Side-chain changes in a minibinder against a Listeria universal stress protein

The target was a universal stress protein from Listeria, possibly a single domain of it: MGNKYTRILVALDGSKQAEIAFLKAVELAKATGAKLGIASIVDVRSFSPNLSYDGVLEQLATEEATARLAEYKELAEKAEVTSVTTFLEAGNPKTLLARDIPAEFDADVLICGATGLNRIEKIVLGSVSAYVLQHAICDVLVVREK

The starting design was a minibinder of 71 residues: PLSEETIERIAREAQARFPGFSLDEIRQMIRNRLANPEGGYYIIPKPADNDRALDLLYNMSDIRELVEEYQ

Predicted starting complex, target first:
């Protein structure tokens, strides 16, 4: 399994864990010449169907995801990653990250972050990362804070 | 760096602690730890084909501690 990865995928959600995963993905892509895929997902499950805001909350979330995606793409390109592809998707982040975006990018690894506070505490995963670690169709590289 | 003989010895000790994993899986965990001595990441093979992904992650932390005893 210790494969040489050529198509590395990472997701951005504004969390510290996602930032840690992104930095690792850039490091690996630069070191190996791998292609980098960066995904930002607007989680449609977070918007109440009973609220009539004419899509204002979804539009704001999309604008934030778009801006974050552009910022991180620029960071990766400045770090001399040779190929950066972006994905902006609306939907369920669990299935989008475990299956749909990896299949579209032909990812051979998805990088995600986890909180490991020290040797005394267990690794803590959010619900999306836990789902990905059970269902991903490619290898998963888990990065801990430190 | 550890010799292959030492890696094999560590792997057999670790398998006694983690009987749900093959020696090949444990050897790969040890080699991944040695290749990244600062630690900080773990590789979980294709979870869609592997019902033990979370167990692998937690056991890799324990293997990290065991490898450190030999360094």
């Amino acid at each position: 399994m210790g494969n040489k990865y050529t198509r590395i995928l990472v997701a951005l959600d504004g969390s510290k864990q996602a930032e840690i995963a992104f930095l690792k993905a850039v490091e690996l892509a630069k070191a190996t010449g791998a292609k980098l895929g960066i995904a930002s997902i607007v989680d449609v499950r977070s918007f109440s169907p009973n609220l009539s805001y004419d899509g204002v909350l979804e539009q704001l979330a999309t604008e934030e995801a778009t801006a974050r995606l552009a910022e991180y793409k620029e960071l990766a390109e400045k770090a001399e990653v040779t190929s950066v592809t972006t994905f902006l998707e609306a939907g369920n982040p669990k299935t989008l990250l475990a299956r749909d975006i990896p299949a579209e990018f032909d990812a051979d690894v998805l990088i995600c972050g986890a909180t490991g506070l020290n040797r005394i505490e267990k690794i803590v995963l959010g619900s999306v990362s836990a789902y990905v670690l059970q269902h991903a169709i490619c290898d998963v590289l888990v990065v801990r804070e430190k | 760096p550890l010799s292959e003989e030492t890696i094999e010895r560590i792997a057999r000790e670790a398998q006694a602690r983690f009987p749900g994993f093959s020696l090949d899986e444990i050897r790969q965990m040890i080699r991944n730890r040695l290749a990244n001595p600062e630690g900080g990441y773990y590789i979980i093979p294709k979870p869609a084909d592997n019902d033990r992904a979370l167990d692998l992650l937690y056991n890799m932390s324990d293997i990290r501690e065991l490898v450190e005893e030999y360094q």

The site on the target included a strand running from Asp139 to Arg144, the helix and loop leading into it (Val132 to Cys138), and a stretch from Leu117 to Leu125 that mixed aliphatic and charged side chains. Target Met1, Tyr5 and Lys24 also bordered it. Every structure and effect described here came from computational prediction, and none was confirmed by experiment. Each mutant was made by changing the binder that was the running best, and was compared with it.

The first mutant, Asp62→Tyr in the binder's third helix, gave a large predicted gain and became the running best. The starting design could not be placed reliably on the target, whereas this one could, although Tyr62 only grazed target Glu121. Removing a negative charge near that glutamate may have mattered more than the ring's small contact.

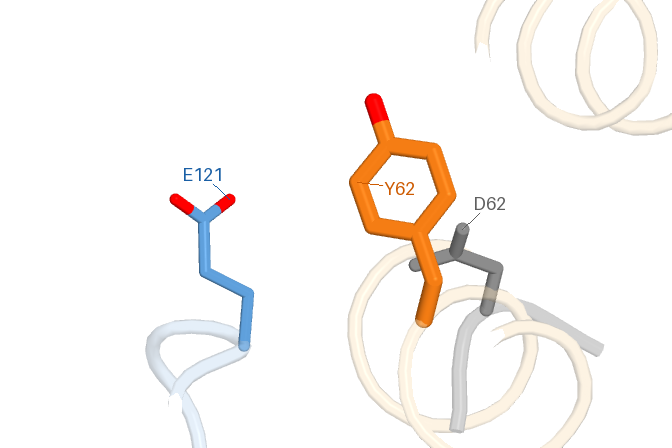
Asp62→Tyr beside target Glu121, with the old side chain gray, the new one orange and the target's residues blue. These views use one predicted model apiece and draw its polar contacts as dashes; only those that persist from model to model count as bonds in the text.

Ile43→Met/Lys46→Trp was much less likely to bind, by the model. Ile43, in the binder's strand, had rested on target Leu141, while Lys46, in the following loop, had lain against target Ile137 and Cys138 and hydrogen-bonded through its backbone to Asp139. The mutant docked differently, with Met43 against target Ile123, Val142 and Arg144, and Trp46 against target Ile20, Lys24 and Val143. The effects of the two changes could not be separated.

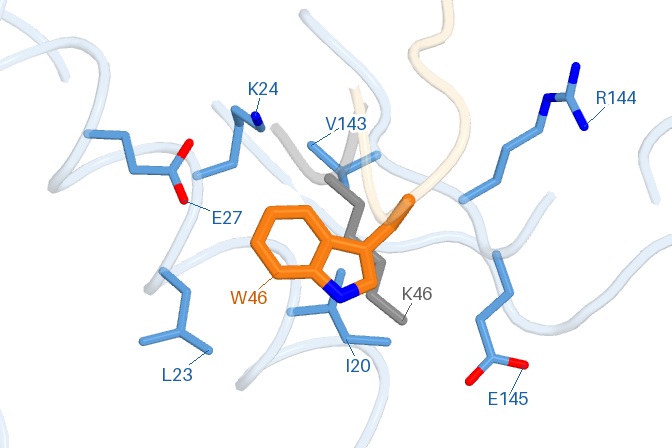
Lys46→Trp near target Ile20, Lys24, Val143 and Arg144, with the old binder laid onto the new pose.

Ile43→Asn was predicted to be severely damaging. Where isoleucine had covered target Leu141, there was now a polar amide, and no dependable binding arrangement emerged. Asparagine probably suited neither that nonpolar neighbor nor the strand conformation.

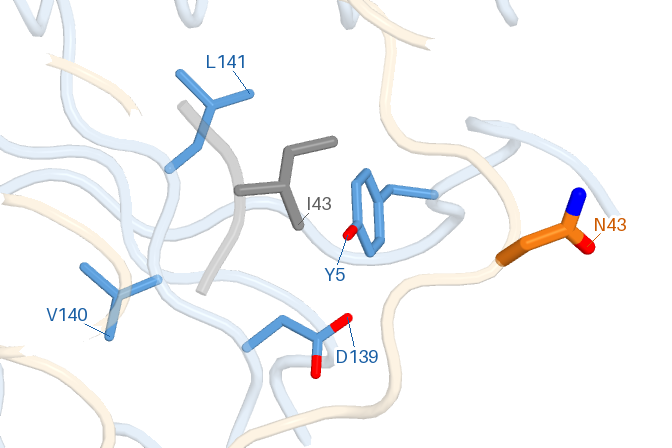
Ile43→Asn laid onto the earlier pose, with target Tyr5, Asp139, Val140 and Leu141.

Tyr58→Ser/Arg64→Gly, both in the third helix, was expected to reduce affinity. Serine only brushed target Ile123, which the tyrosine ring had leaned on, and glycine gave up the arginine's contact with target Arg144. Any relief from separating those positive charges was apparently outweighed by lost packing or by glycine's tendency to loosen a helix.

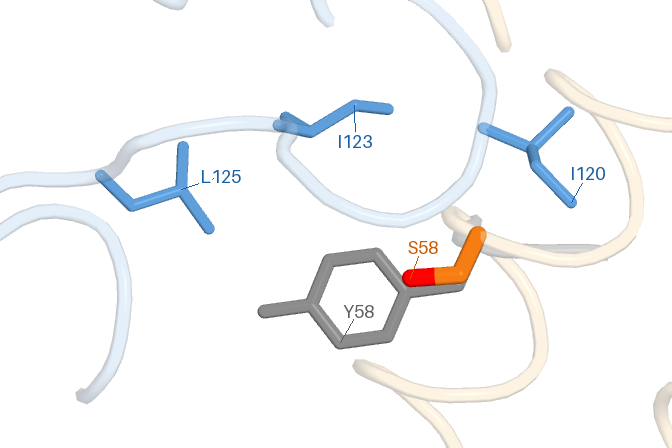
Tyr58→Ser with target Ile120, Ile123 and Leu125.

Ile43→Leu/Ile44→Leu brought a large predicted loss. Leu43 still met target Leu141 and also reached Met1 and Tyr5, and Leu44 kept the isoleucine's packing on target Leu133 and backbone hydrogen bond with Val140. However, the binder shifted, parting its Pro47 from target Val140 and breaking the backbone bond between its Ala48 and target Ala136. The β-branched isoleucines may have held the strand so that the next loop seated well.

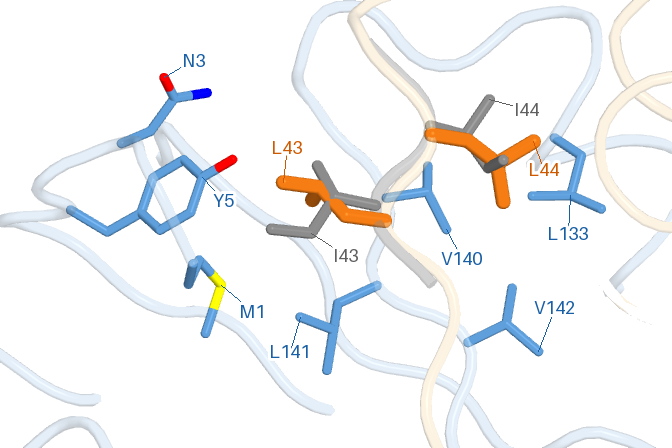
Ile43→Leu/Ile44→Leu among target Met1, Tyr5, Leu133, Val140 and Leu141.

Arg17→Leu/Ala48→Leu was expected to hurt. Arg17, in the binder's first helix, had formed a salt bridge with target Glu121, and Ala48 had touched target Ile137 while bonding to the Ala136 backbone. Neither leucine found a lasting partner, and binder Tyr42 came off target Arg144. Either change could have been responsible.

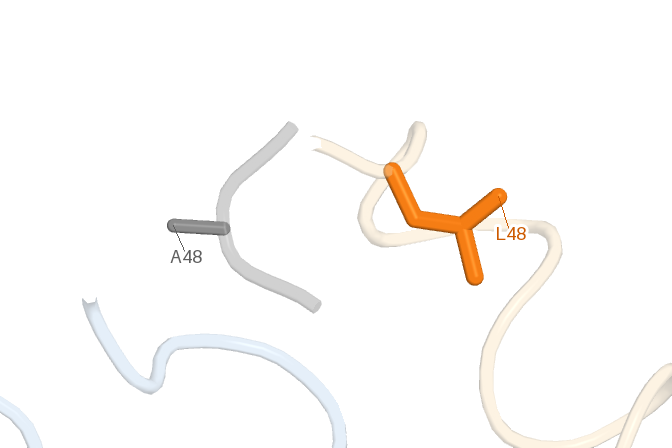
Ala48→Leu, with the old binder laid onto the new pose and no target residue close enough to draw.

With Ala48→Tyr/Leu54→Tyr, the design was less likely to bind, by the model. Tyr48 preserved alanine's contacts, but Tyr54, in the third helix, traded leucine's packing on target Leu133 for glancing contact with Leu125, Leu133 and Gln134. Binder Ile43 gained target Tyr5, and binder Tyr58 bonded to the target's Ile123 backbone. A poorer fit at position 54 was plausible, though not isolated.

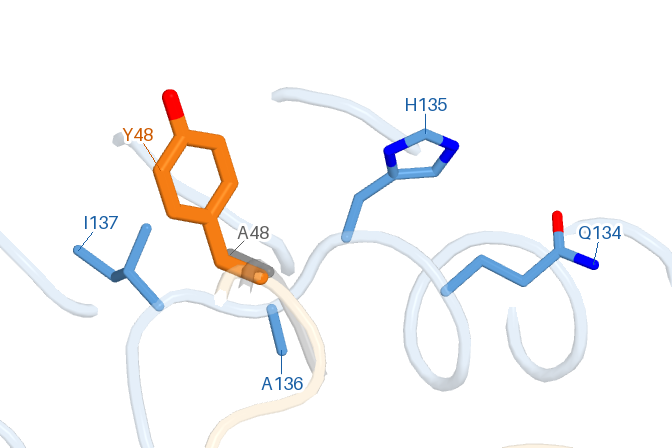
Ala48→Tyr beside target Gln134, His135, Ala136 and Ile137.

Ile44→Leu alone gave a predicted loss. Packing on target Leu133 and backbone pairing with Val140 both survived, so the contacts did not explain it; leucine's weaker preference for strands might. The predicted penalty was milder than for the double leucine mutant, suggesting that Ile43→Leu had added to that one.

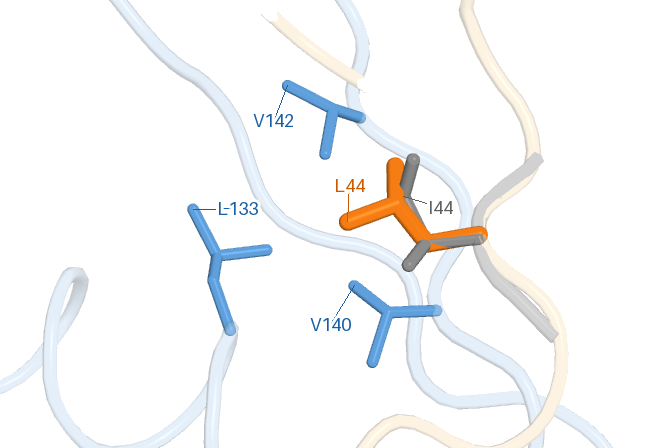
Ile44→Leu with target Leu133, Val140 and Val142.

Ile44→Gln was expected to reduce affinity sharply. The binder, previously held here against target Leu133 and Val140, no longer had a convincing placement. Taken with the leucine result, this suggested that the position needed both a nonpolar surface and isoleucine's shape.

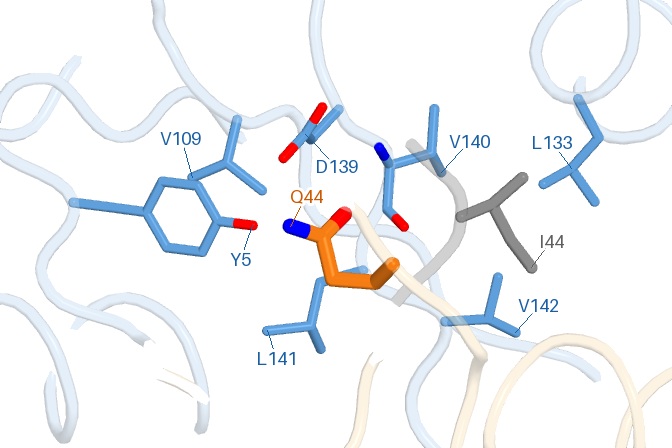
Ile44→Gln laid onto the earlier pose, near target Val109, Leu133, Val140 and Val142.

Lys46→Phe was predicted to be highly damaging. The residue left target Ile137, Cys138 and Asp139 for Ile20 and Val143, pairing its backbone with target Arg144 and Lys146 in a different docking. Tryptophan had gone to much the same place, so an aromatic ring here may have favored a competing, poorer arrangement.

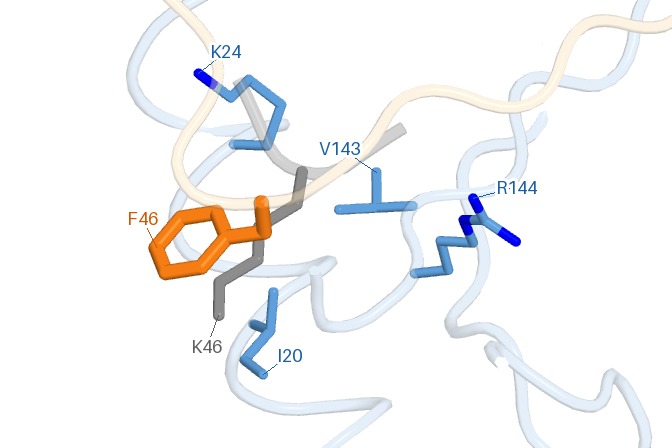
Lys46→Phe near target Ile20, Lys24, Val143 and Arg144, with the old binder laid onto the new pose.

Tyr41→Phe, in the binder's strand, was predicted to be tolerated, with little difference either way. The ring stayed against target Lys24 and Leu141 and also touched Met1, so the hydroxyl seemed dispensable. The running best kept its tyrosine.

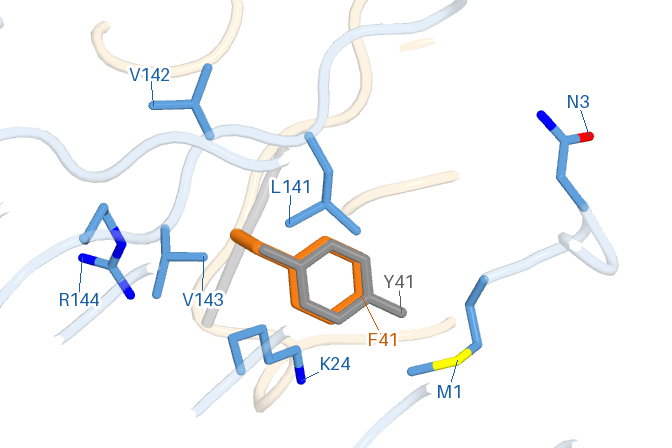
Tyr41→Phe among target Met1, Lys24, Leu141 and their neighbors.

For Pro47→Gly, the result was a predicted loss. Proline had nestled among target Leu133, Gln134, His135, Ala136 and Val140; glycine held none of them, and binder Ala48 lost its backbone bond to target Ala136. New contacts from binder Asn50 and Ala53 to target Gln134, and binder Leu54 to target Ala130, did not compensate. The ring probably supplied both packing and loop rigidity.

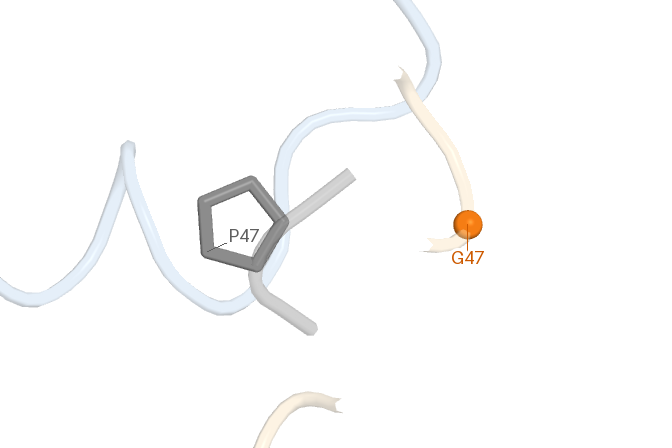
Pro47→Gly, with the old binder superposed on the new pose and no target residue within drawing range.

Ala48→Ile left the design less likely to bind, by the model. The residue lost its hold on target Ala136 and Ile137, and binder Pro47 withdrew from target Leu133, Gln134 and Ala136, although binder Asn50 and Ala53 picked up contacts nearby. Leucine had also detached here, but tyrosine had not, so shape or backbone preference seemed a likelier cause than size alone.

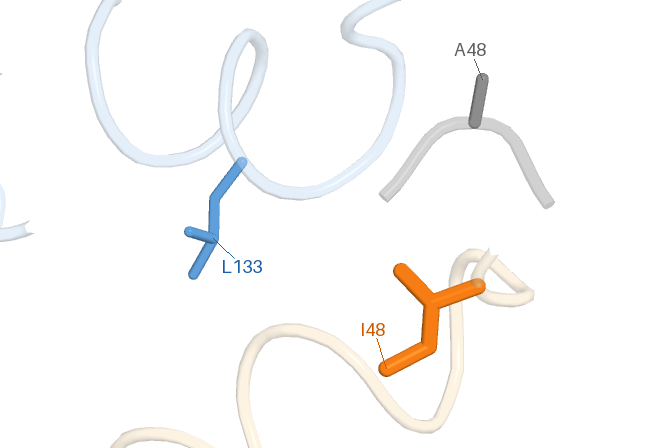
Ala48→Ile near target Leu133, with the old binder laid onto the new pose.

Pro45→Gly/Tyr58→Arg was expected to hurt badly, and the binder could not be positioned with any certainty. Pro45 had only skimmed target Asp139 but may have stiffened the loop leaving the strand, while arginine put a charge where the tyrosine had met nonpolar target Ile123. Either or both could have mattered.

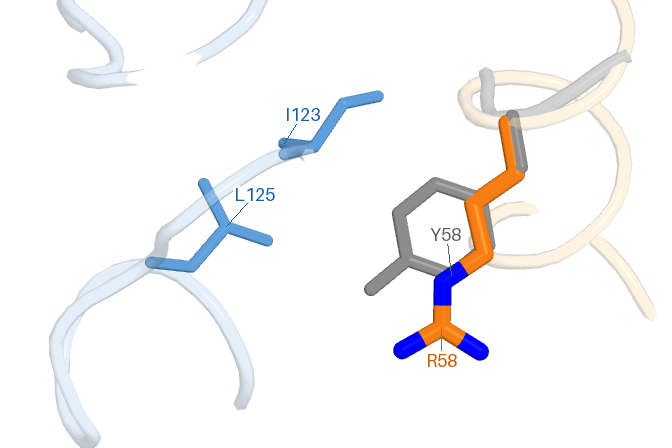
Tyr58→Arg laid onto the earlier pose, beside target Ile123 and Leu125.

Ile30→Val/Ser61→Val was expected to enhance affinity, and both changes joined Tyr62 in the running best. Position 30, in the second helix, made no persistent target contact before or after. In the third helix, Ser61 had touched target Ile123, whereas valine also reached Leu117, Arg119 and Ile120. Binder Arg17 and Phe18 now met target Ile120, and binder Tyr42 bonded to the target's Leu117 backbone, though binder Leu57 left target Ile123. Better filling of this largely aliphatic patch was the likeliest explanation, but Ser61→Val was not tested alone.

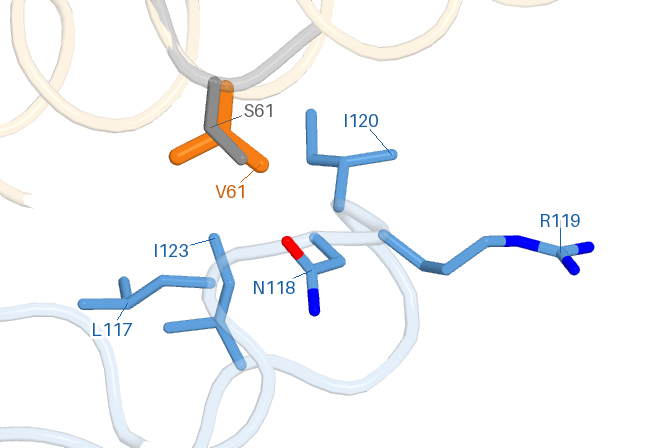
Ser61→Val with target Leu117, Asn118, Arg119, Ile120 and Ile123.

Ile44→Arg/Arg64→Ser produced a large predicted loss. Arg44 abandoned target Leu133 and Val140 for a salt bridge with Asp139, and the strand slipped in register: binder Tyr41 and Ile43 now paired with target Val142 and Val140, and binder Gly40 lost target Arg144. Ser64 hydrogen-bonded to target Arg144 but lacked the arginine's bond to Asn118. The new salt bridge apparently could not repay the displaced strand, though the serine's share was unknown.

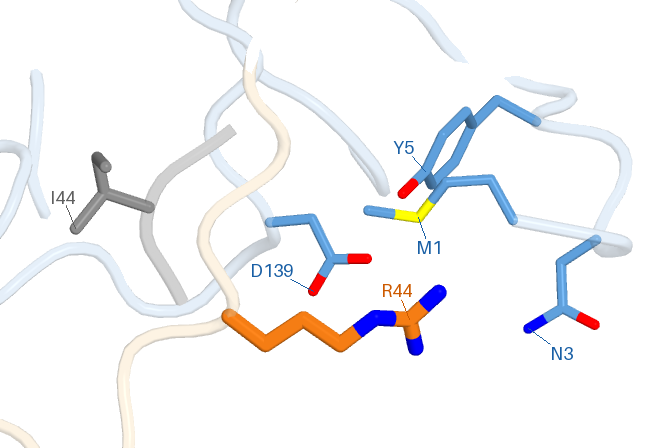
Ile44→Arg near target Met1, Asn3, Tyr5 and Asp139, with the old binder laid onto the new pose.

Phe18→Val/Glu65→Phe was far less likely to bind, by the model. Valine, in the loop after the first helix, lost phenylalanine's contact with target Ile120. Glu65, in the third helix, had made a salt bridge with target Arg119 and a hydrogen bond to the Ile120 backbone, despite lying near Glu121. Phe65 offered only packing against target Asn118, Arg119 and Ile120. Binder Arg17, Tyr42 and Tyr58 also lost contacts, suggesting that the pair had loosened this whole patch.

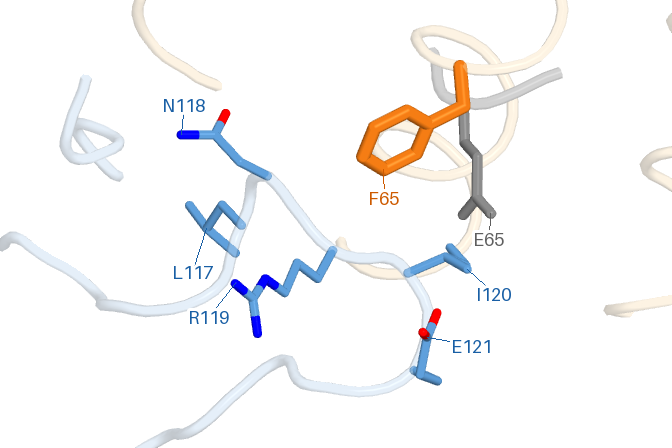
Glu65→Phe alongside target Leu117 through Glu121.

Pro47→Ser was predicted to be damaging. Like glycine, serine kept none of proline's contacts around target Leu133 to Ala136, and binder Ala48 came away from target Ala136 and Ile137. New packing by binder Ala53, Leu54 and Leu57 did not make up the difference, which again implied that the proline ring seated this loop.

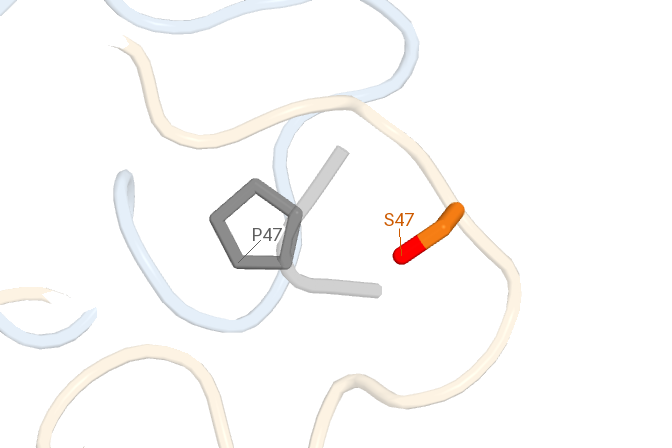
Pro47→Ser, with the old binder overlaid on the new pose and no target residue near enough to show.

The best design overall was Ile30→Val/Ser61→Val/Asp62→Tyr, a large predicted gain over the start with a confidently modelled interface. Its sequence was: PLSEETIERIAREAQARFPGFSLDEIRQMVRNRLANPEGGYYIIPKPADNDRALDLLYNMVYIRELVEEYQ

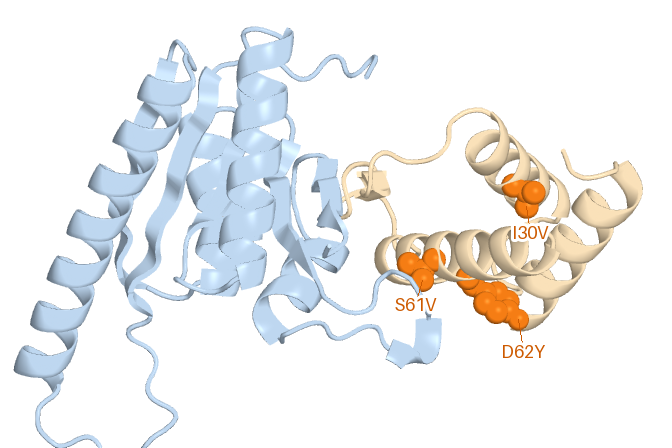
The whole final complex, with the target pale blue, the binder pale orange and the side chains that differ from the start as orange spheres.

Taken together, the predictions favored a binder strand paired in register with the target's, with binder Gly40, Tyr42 and Ile44 opposite target Arg144, Val142 and Val140. They preferred isoleucine at binder positions 43 and 44, against target Leu141 and Leu133, and accepted either tyrosine or phenylalanine at 41. In the following loop they favored binder Lys46, Pro47 and Ala48, with the proline tucked against target Leu133 to Ala136 and the alanine bonded to the Ala136 backbone.

Over the target's aliphatic patch, the predictions favored a small nonpolar side chain at binder position 61 and aromatic rings at 18, 58 and 62, with binder Leu54 on target Leu133 nearby. Binder Arg17 and Glu65 supplied complementary charges for target Glu121 and Arg119. Of these positions, only 62 was changed alone. The predictions argued against aspartate at 62, leucine or polar residues at 43 and 44, aromatics at 46, flexible replacements for Pro47 and bulky aliphatics at 48. Extra contacts elsewhere were not predicted to compensate once the strand had moved or the loop had lifted.